Designing a minibinder for the RsbRD N-terminal domain

How can a small protein grip a helical surface where greasy side chains lie among arginines and histidines? It has to cover the nonpolar patches while offering the charged and polar groups something in place of water. That is the problem posed by this site on a bacterial protein containing the RsbT co-antagonist RsbRD N-terminal domain.

Target sequence: MKLKDWFEHWGLTKIKLTAGFFESEWQAQTADQDAAWELYVELLTRIVTQPLPDRDGDEQAALNSVHSLFGITREILRRQGRNCEQFSKVAIVVLNQIVRPFTAKWHKLALAGAFDQPERCREFRAELKTLQLDLLIYAKALAAIAQVEDLTAAAFDDPAGR

Starting binder, 88 residues: SKKELLEILLEQAKKYKEKFIETGDKEVYNELADYIFDNYVKYLGDEEMKSVMFDYLLYDEDELDSEEVLEKFNELIEFVEKFIEKNQ

Predicted complex (target, then binder):
Amino acid sequence: MKLKDWFEHWGLTKIKLTAGFFESEWQAQTADQDAAWELYVELLTRIVTQPLPDRDGDEQAALNSVHSLFGITREILRRQGRNCEQFSKVAIVVLNQIVRPFTAKWHKLALAGAFDQPERCREFRAELKTLQLDLLIYAKALAAIAQVEDLTAAAFDDPAGR
Amino acid sequence: SKKELLEILLEQAKKYKEKFIETGDKEVYNELADYIFDNYVKYLGDEEMKSVMFDYLLYDEDELDSEEVLEKFNELIEFVEKFIEKNQ
């Protein structure tokens, strides 16, 4: 399938699907499946499963947790090496089009004292909730990649369910 | 062409490095990351270009101190210079 078809199937609507790169053929291999499984576990255990309570006020810790996706992804790619090319295409798109816009905005705002302001904390929490929904979709897509080798002839007919 | 786009990337990387040296603003790292992703992602199929651009695109400025940001700029510049020379 094409890389753009994969992103469209999962409904990651924030992805800008430019010509060329996104029209390339995409098919996960064994190393891609292993890398996808590792990131799936990290997303579920560290980021997607940590809701921020309305009264907790720990916006900085939540931002740091989202920010850790860069290092987590690098460690997985370092261990899997050049064999996980298809996983790395997906990961670099998500990091640069979904994660970085959030972390770059809120890092700058946090340095300016945003987390001392109740209105900014509410805004952060709303945007974090939206991001966590996208990361949950990403985690489900990664789990499917990890299992796709056994189902290569079957269509991805599971809608992006929550 | 690929060579012309790489020469432009080299100029932009040097410009962003100078901006970082002048301002000390680590957000310049993310600005160049956005530029690279938007304009050079289609070259990610080239193994040599992939290794350097992926490395740059896998970091966020919050993970890097100022010395590390400067190092990343220099590594990118040196790689692109070598790549242009190799593919004359």
């Amino acid at each position: 399938m094409k890389l753009k078809d994969w992103f469209e199937h999962w409904g990651l609507t924030k992805i800008k699907l430019t010509a060329g790169f996104f029209e390339s053929e995409w098919q996960a291999q064994t190393a891609d499946q292993d890398a996808a499984w590792e990131l799936y576990v990290e997303l579920l255990t560290r980021i997607v499963t940590q809701p921020l309570p309305d009264r907790d006020g720990d916006e900085q810790a939540a931002l740091n947790s989202v920010h850790s996706l860069f290092g987590i992804t690098r460690e997985i790619l370092r261990r899997q090496g050049r064999n996980c090319e298809q996983f790395s295409k997906v990961a670099i798109v998500v990091l640069n089009q979904i994660v970085r816009p959030f972390t770059a905005k809120w890092h700058k705002l946090a340095l300016a004292g945003a987390f001392d302001q109740p209105e900014r904390c509410r805004e952060f929490r709303a945007e974090l909730k939206t991001l966590q929904l996208d990361l949950l979709i990403y985690a489900k897509a990664l789990a499917a990649i990890a299992q796709v080798e056994d189902l290569t002839a079957a269509a991805f007919d599971d809608p992006a369910g929550r | 062409s690929k060579k012309e786009l790489l020469e432009i990337l080299l100029e932009q990387a040097k410009k962003y490095k100078e901006k970082f040296i002048e301002t000390g603003d680590k957000e310049v790292y993310n600005e160049l990351a956005d530029y690279i992703f938007d304009n050079y992602v289609k070259y990610l199929g080239d193994e040599e270009m992939k290794s350097v651009m992926f490395d740059y695109l896998l970091y966020d400025e919050d993970e890097l101190d100022s010395e590390e940001v400067l190092e990343k700029f220099n590594e990118l510049i040196e790689f692109v210079e070598k790549f242009i020379e190799k593919n004359q």

Every structure and binding outcome here comes from prediction, not from experiment. Each design mutates the running best, initially the starting binder, and its mutations are carried forward only if it takes over that role.

Design 1. Problem: Binder Val41 rests on target Phe21, while binder Asp60 touches the target's Phe70, hydrogen-bonds to its His67 and pairs with its Arg100. Say we engineer V41S/D60F: gain, loss, or no real change in binding? Solution: A large predicted loss. No reliable bound structure emerges. Removing either a nonpolar contact or a charge pair could be responsible.

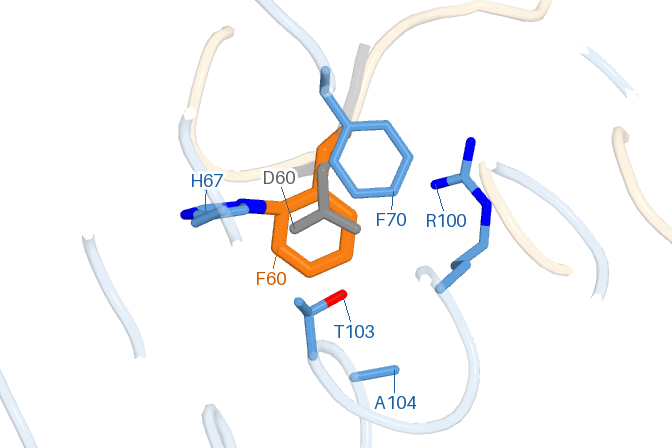
D60F near target His67, Phe70 and Arg100, with the old side chain gray, the new one orange and target residues blue. Each close-up shows one of several predicted models, with close polar atoms joined by dashes; only those that persist from model to model count as bonds in the text.

Design 2. Problem: Binder Glu47 grazes target Arg82, and binder Tyr59 lies against target Arg74, its backbone hydrogen-bonded to target Arg100. Is E47Y/Y59D a gain or a loss, in your view? Solution: A loss, as modelled. Tyr47 settles against Arg82 and Asp59 forms a salt bridge with Arg74, but binder Asp60 loses its bridge to Arg100. Adjacent acids may unsettle this binder loop.

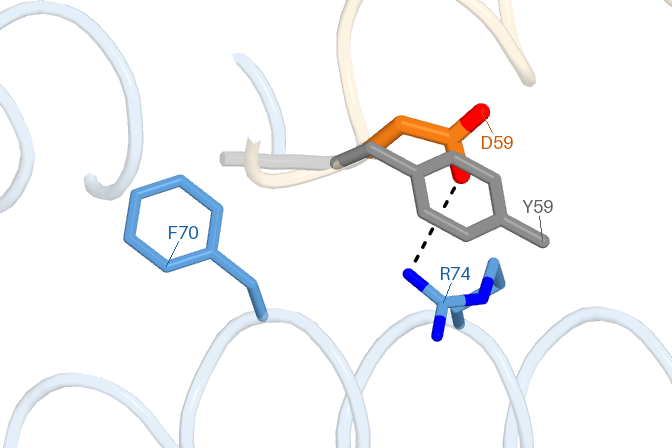
Y59D beside target Phe70 and Arg74.

Design 3. Problem: Would you expect Y59E/D60Y to loosen the hold, given that it replaces the ring on target Arg74 and the acid paired with target Arg100? Solution: Yes, the predicted hold loosens. The binder cannot be placed with confidence, which hints that ring and acid cannot simply trade places.

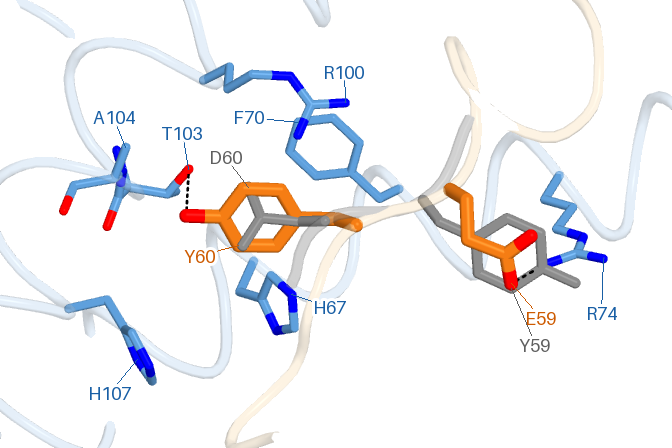
Y59E/D60Y with target His67, Phe70, Arg74 and Arg100.

Design 4. Problem: Phe54, in the binder's third helix, covers target Ser88 and Ile92, and binder Asp60 faces target Arg100. Does F54Y/D60K improve binding? Solution: No, predicted binding is worse. The bound arrangement is uncertain. Repulsion between lysine and Arg100 is plausible, though this pair cannot separate the two mutations.

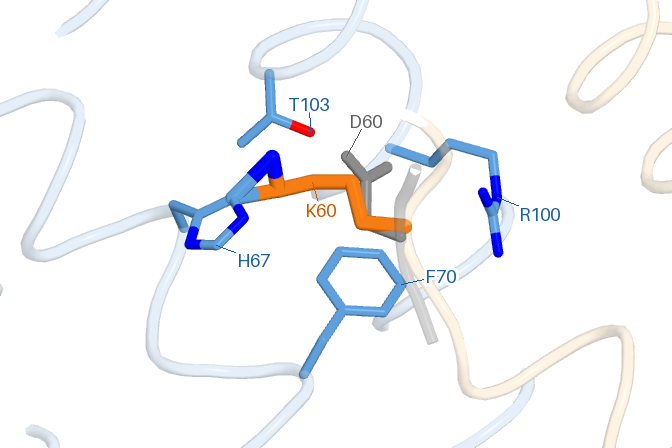
D60K among target His67, Phe70, Arg100 and Thr103.

Design 5. Problem: Binder Phe54 and Leu57 both lean on target Ile92, and Leu57 also meets target Asn96. Say we introduce F54T/L57G: gain, loss, or no real change? Solution: A computed loss. Thr54 touches target Leu77 and Gly57 keeps a backbone hydrogen bond to target Arg100, but neither reaches Ile92. New contacts elsewhere apparently cannot repay the lost nonpolar packing.

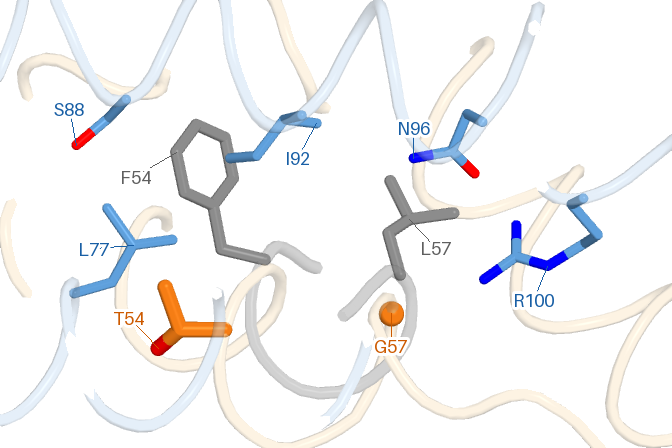
F54T/L57G with target Leu77, Ile92, Asn96 and Arg100.

Design 6. Problem: Binder loop residues Glu61 and Asp62 hydrogen-bond to target His107, and Asp62 also touches target His67. Would you call E61K/D62R a gain or a loss? Solution: Seemingly a heavy loss in predicted binding. No dependable complex results. Turning two acids into bases probably suits this arginine-bearing surface poorly.

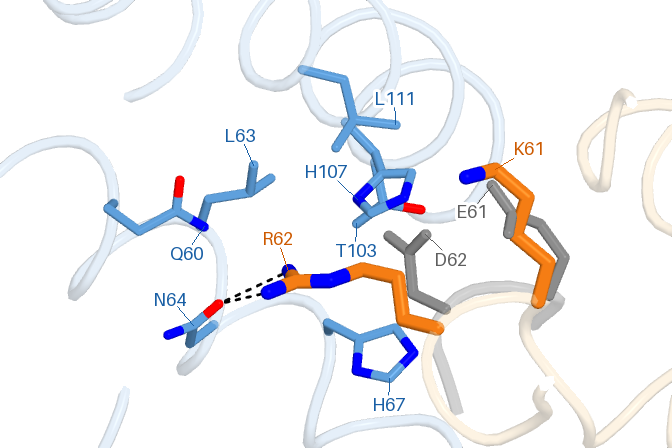
E61K/D62R near target Asn64, His67 and His107.

Design 7. Problem: Asn30, in the binder's second helix, hydrogen-bonds to target Arg100, and binder Leu57 sits against target Ile92 and Asn96. Would you expect N30Y/L57I to loosen the hold? Solution: Yes, it is predicted to loosen. With no trustworthy placement, contacts cannot tell us whether the bulky ring or the shifted branch is at fault.

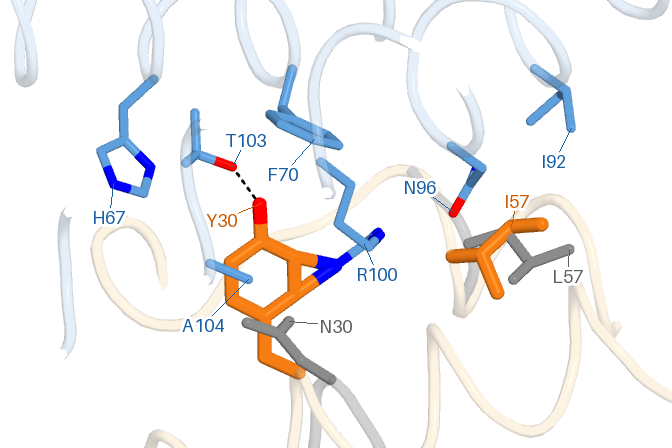
N30Y/L57I with target Ile92, Asn96 and Arg100.

Design 8. Problem: Does N30E, which puts an acid in place of the amide bonded to target Arg100, improve binding? Solution: No, it is predicted to be roughly neutral, and the running best stands. Glu30 touches target Ala104 and forms a salt bridge with Arg100, while binder Asp60 loses its own. One charge pair seems merely to replace another.

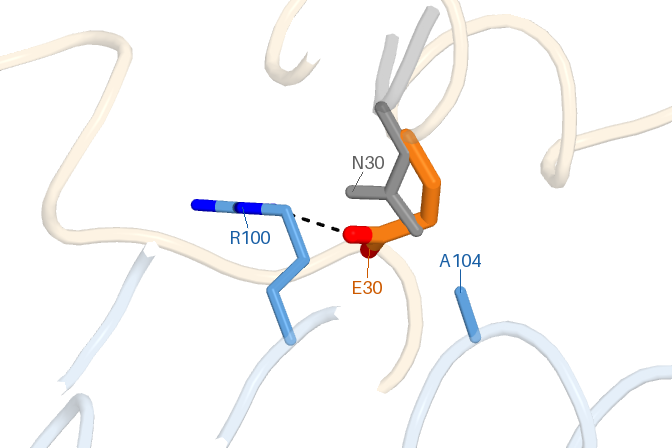
N30E beside target Arg100 and Ala104.

Design 9. Problem: Binder Tyr59 lies on target Arg74, while binder Glu63 pairs with that arginine and touches target His67. Say we make Y59M/E63H: gain, loss, or no real change? Solution: A large computed loss. The binder finds no convincing position, perhaps because Arg74 is deprived of a ring and a countercharge at once.

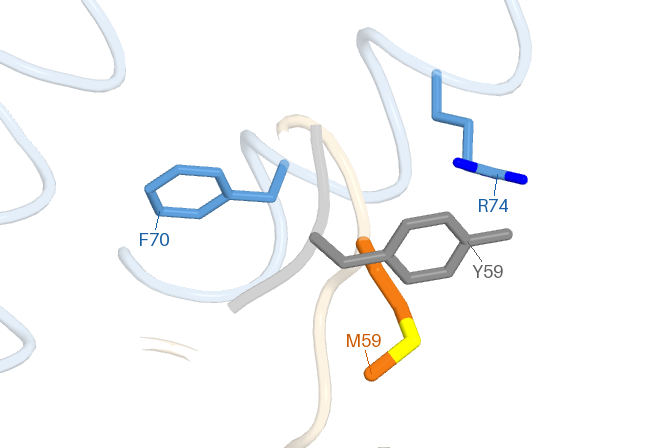
Y59M beside target Phe70 and Arg74.

Design 10. Problem: Binder Asp34 only brushes target Arg100, and binder Phe54 covers target Ser88 and Ile92. Is D34T/F54Y a gain or a loss, in your view? Solution: A predicted gain, and this becomes the running best. Thr34 remains peripheral, while Tyr54 keeps the Ile92 contact and hydrogen-bonds to Ser88. That bond may help, although neither mutation is tested alone. The result also casts suspicion on D60K in design 4.

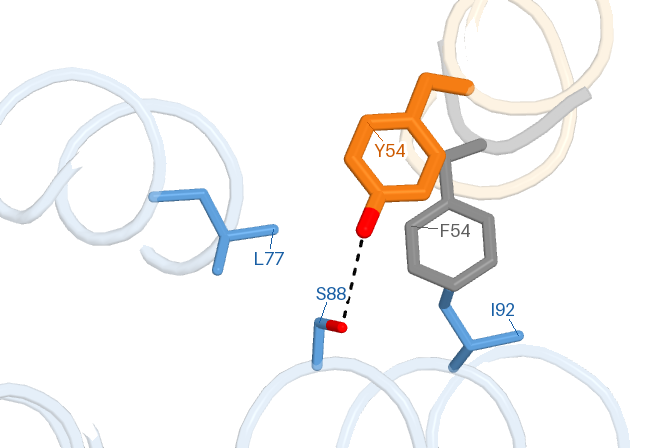
F54Y with target Leu77, Ser88 and Ile92.

Design 11. Problem: Binder Tyr59 contacts target Arg74 and Arg100. Binder Asp60 pairs with Arg100 and now hydrogen-bonds to target Thr103 as well as His67. Would you expect Y59I/D60K to loosen the hold? Solution: Yes, the modelled hold loosens. Ile59 still meets Arg74 but loses the backbone bond to Arg100. Lys60 keeps the Thr103 bond yet brings positive charge close to Arg100, a likely penalty.

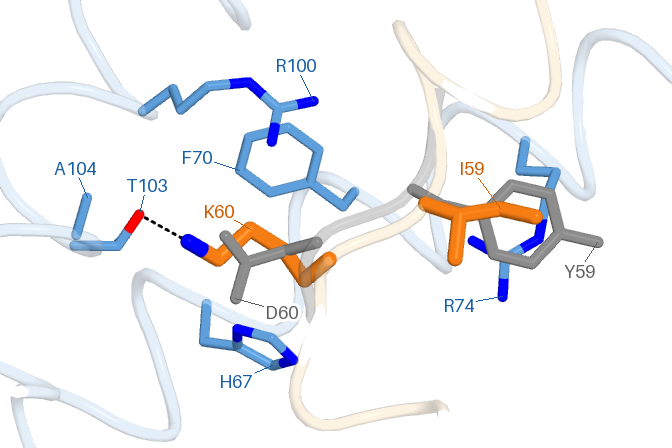
Y59I/D60K with target His67, Arg74, Arg100 and Thr103.

Design 12. Problem: Binder Leu57 nestles against target Ile92 and Asn96, and binder Tyr59 against target Arg74. Does L57N/Y59I improve binding? Solution: No, predicted binding is far worse. No credible complex appears. A polar amide is probably a poor partner for Ile92, and losing the ring may add to the cost.

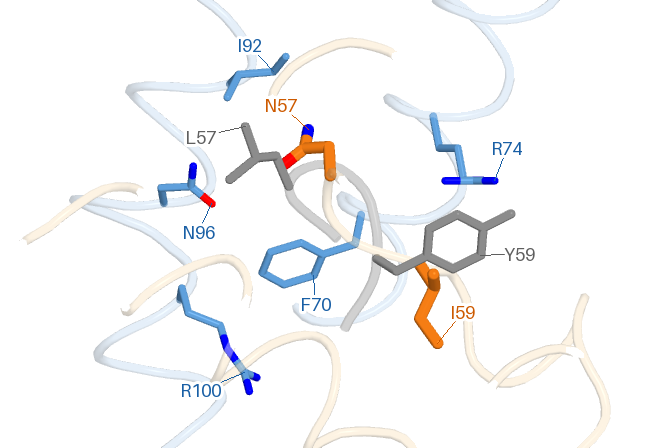
L57N/Y59I with target Arg74, Ile92 and Asn96.

Design 13. Problem: Binder Ala33 scarcely reaches target Arg100. Say we engineer A33V: gain, loss, or no real change? Solution: A predicted loss. Val33 makes fuller contact with Arg100, so the contacts alone do not explain it. Valine's branched side chain may suit the helix less well, or crowd the arginine.

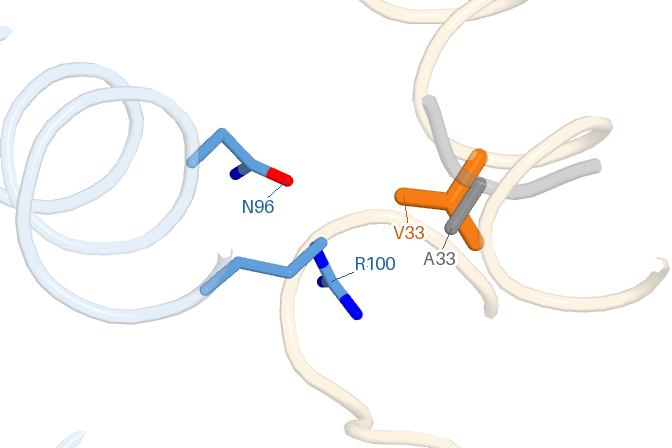
A33V beside target Asn96 and Arg100.

Design 14. Problem: Binder Lys50 skims target Arg82 and Glu85, while binder Tyr54 engages target Ser88 and Ile92. Would you judge K50L/Y54E a gain or a loss? Solution: A loss, as computed. Leu50 only grazes Ile92, and Glu54 makes no lasting contact. A charged group probably prefers water to this partly nonpolar patch.

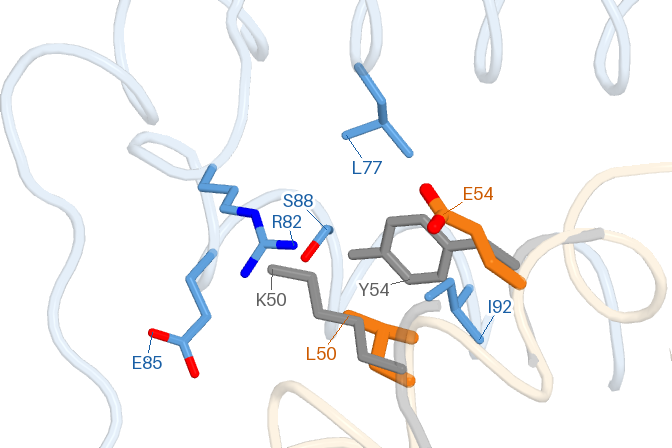
K50L/Y54E with target Arg82, Glu85, Ser88 and Ile92.

Design 15. Problem: Binder Tyr54 holds target Ser88 and Ile92, and binder Asp62 lies against target His67 and His107, hydrogen-bonding to the latter. Would you expect Y54Q/D62F to loosen the hold? Solution: No, it is predicted to tighten, giving a new running best. Gln54 keeps touching Ile92, binder Lys50 takes over the Ser88 bond, and Phe62 spreads across target Asn64 and both histidines. Aromatic packing may supply the benefit, but the two mutations share the credit.

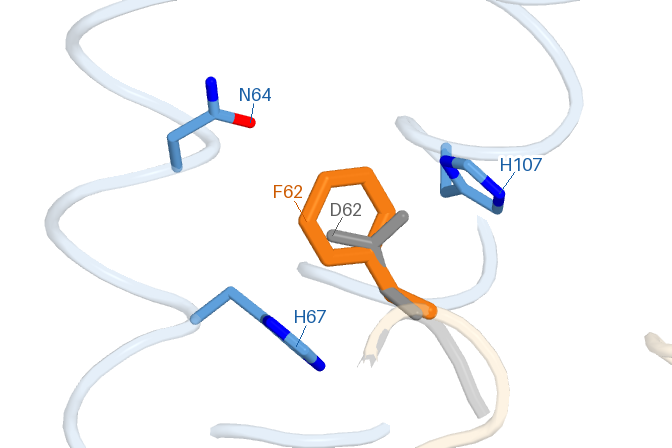
D62F with target Asn64, His67 and His107.

Design 16. Problem: Binder Leu58 rests on target Arg74 and Leu77, and binder Phe62 on target Asn64, His67 and His107. Does L58Y/F62W improve binding? Solution: No, computed binding is far worse. Tyr58 additionally reaches the target's Thr73, Ile92, Leu95 and Ser88 backbone, and Trp62 hydrogen-bonds to His107. Meanwhile binder Lys50 lets go of Ser88, and binder Gln54 of Ile92. The larger rings may gain their contacts by disturbing their neighbours' fit.

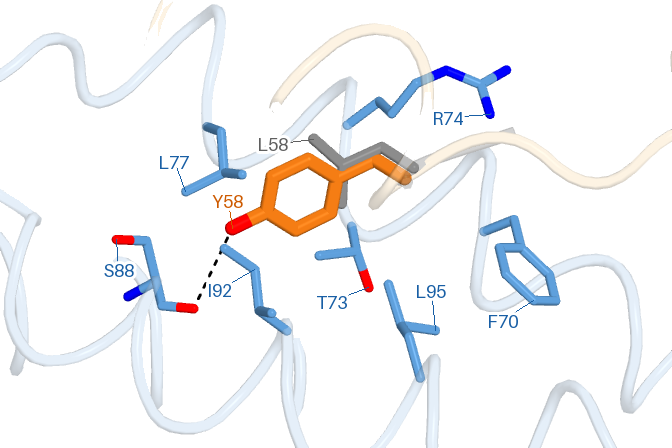
L58Y among target Thr73, Arg74, Leu77, Ser88, Ile92 and Leu95.

Design 17. Problem: Binder Glu61 now makes only glancing contact with target His107. Say we introduce E61P: gain, loss, or no real change? Solution: A predicted gain, and the mutation is kept. Pro61 merely brushes target Arg100, binder Asp25 gains a salt bridge to target Lys108, and binder Asp60 loses its bond to target Thr103. Proline's own contact explains little, but its ring may steady the loop in a useful shape.

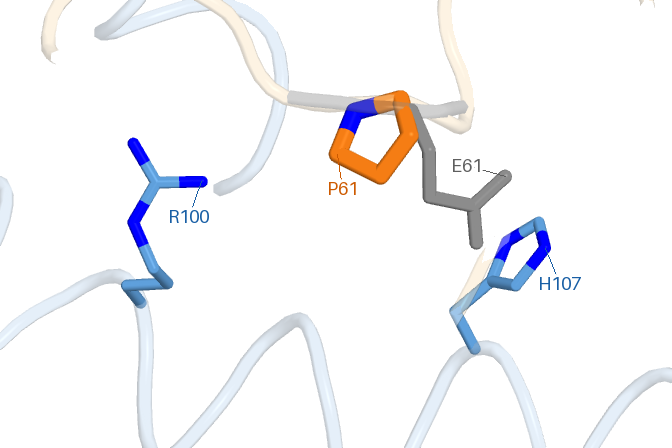
E61P near target Arg100 and His107.

The overall best is design 17, which carries D34T/F54Q/E61P/D62F relative to the start and is predicted to bind far better.

Final sequence: SKKELLEILLEQAKKYKEKFIETGDKEVYNELATYIFDNYVKYLGDEEMKSVMQDYLLYDPFELDSEEVLEKFNELIEFVEKFIEKNQ

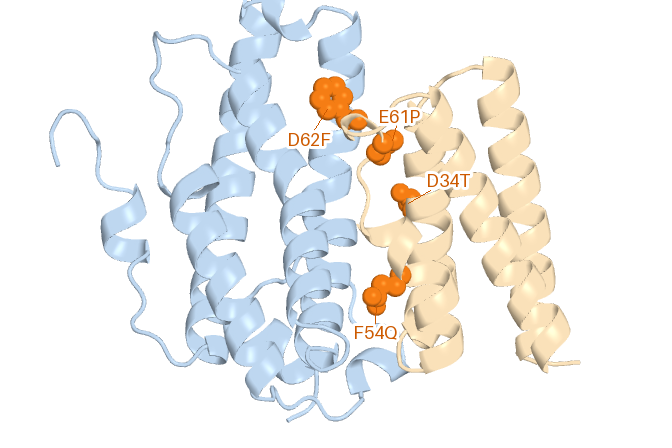
The whole final complex, with the target pale blue, the binder pale orange and side chains that differ from the start as orange spheres.

What does this target want from a binder? The predictions favor a nonpolar helical face, with binder Phe37 and Leu57 on target Ile92, binder Leu58 on target Leu77, and binder Val41 and Leu44 on target Phe21. Binder position 54 suits an uncharged side chain that reaches Ile92, such as tyrosine or glutamine, and position 33 prefers alanine to valine.

In the binder's loop, they favor tyrosine at 59, aspartate at 60, proline at 61, phenylalanine at 62 and glutamate at 63. Tyr59 and Glu63 attend to target Arg74, Asp60 to target His67 and Phe70, and Phe62 to target His107. In the final complex, target Arg100 takes hydrogen bonds from the binder's Asn30 and backbone, with no salt bridge to Asp60. Of these loop preferences, only proline rests on a single mutation.

The predictions argue against positive charge in that loop, glycine or a polar side chain at binder position 57, and enlarging positions 58 and 62 together, even when that adds contacts.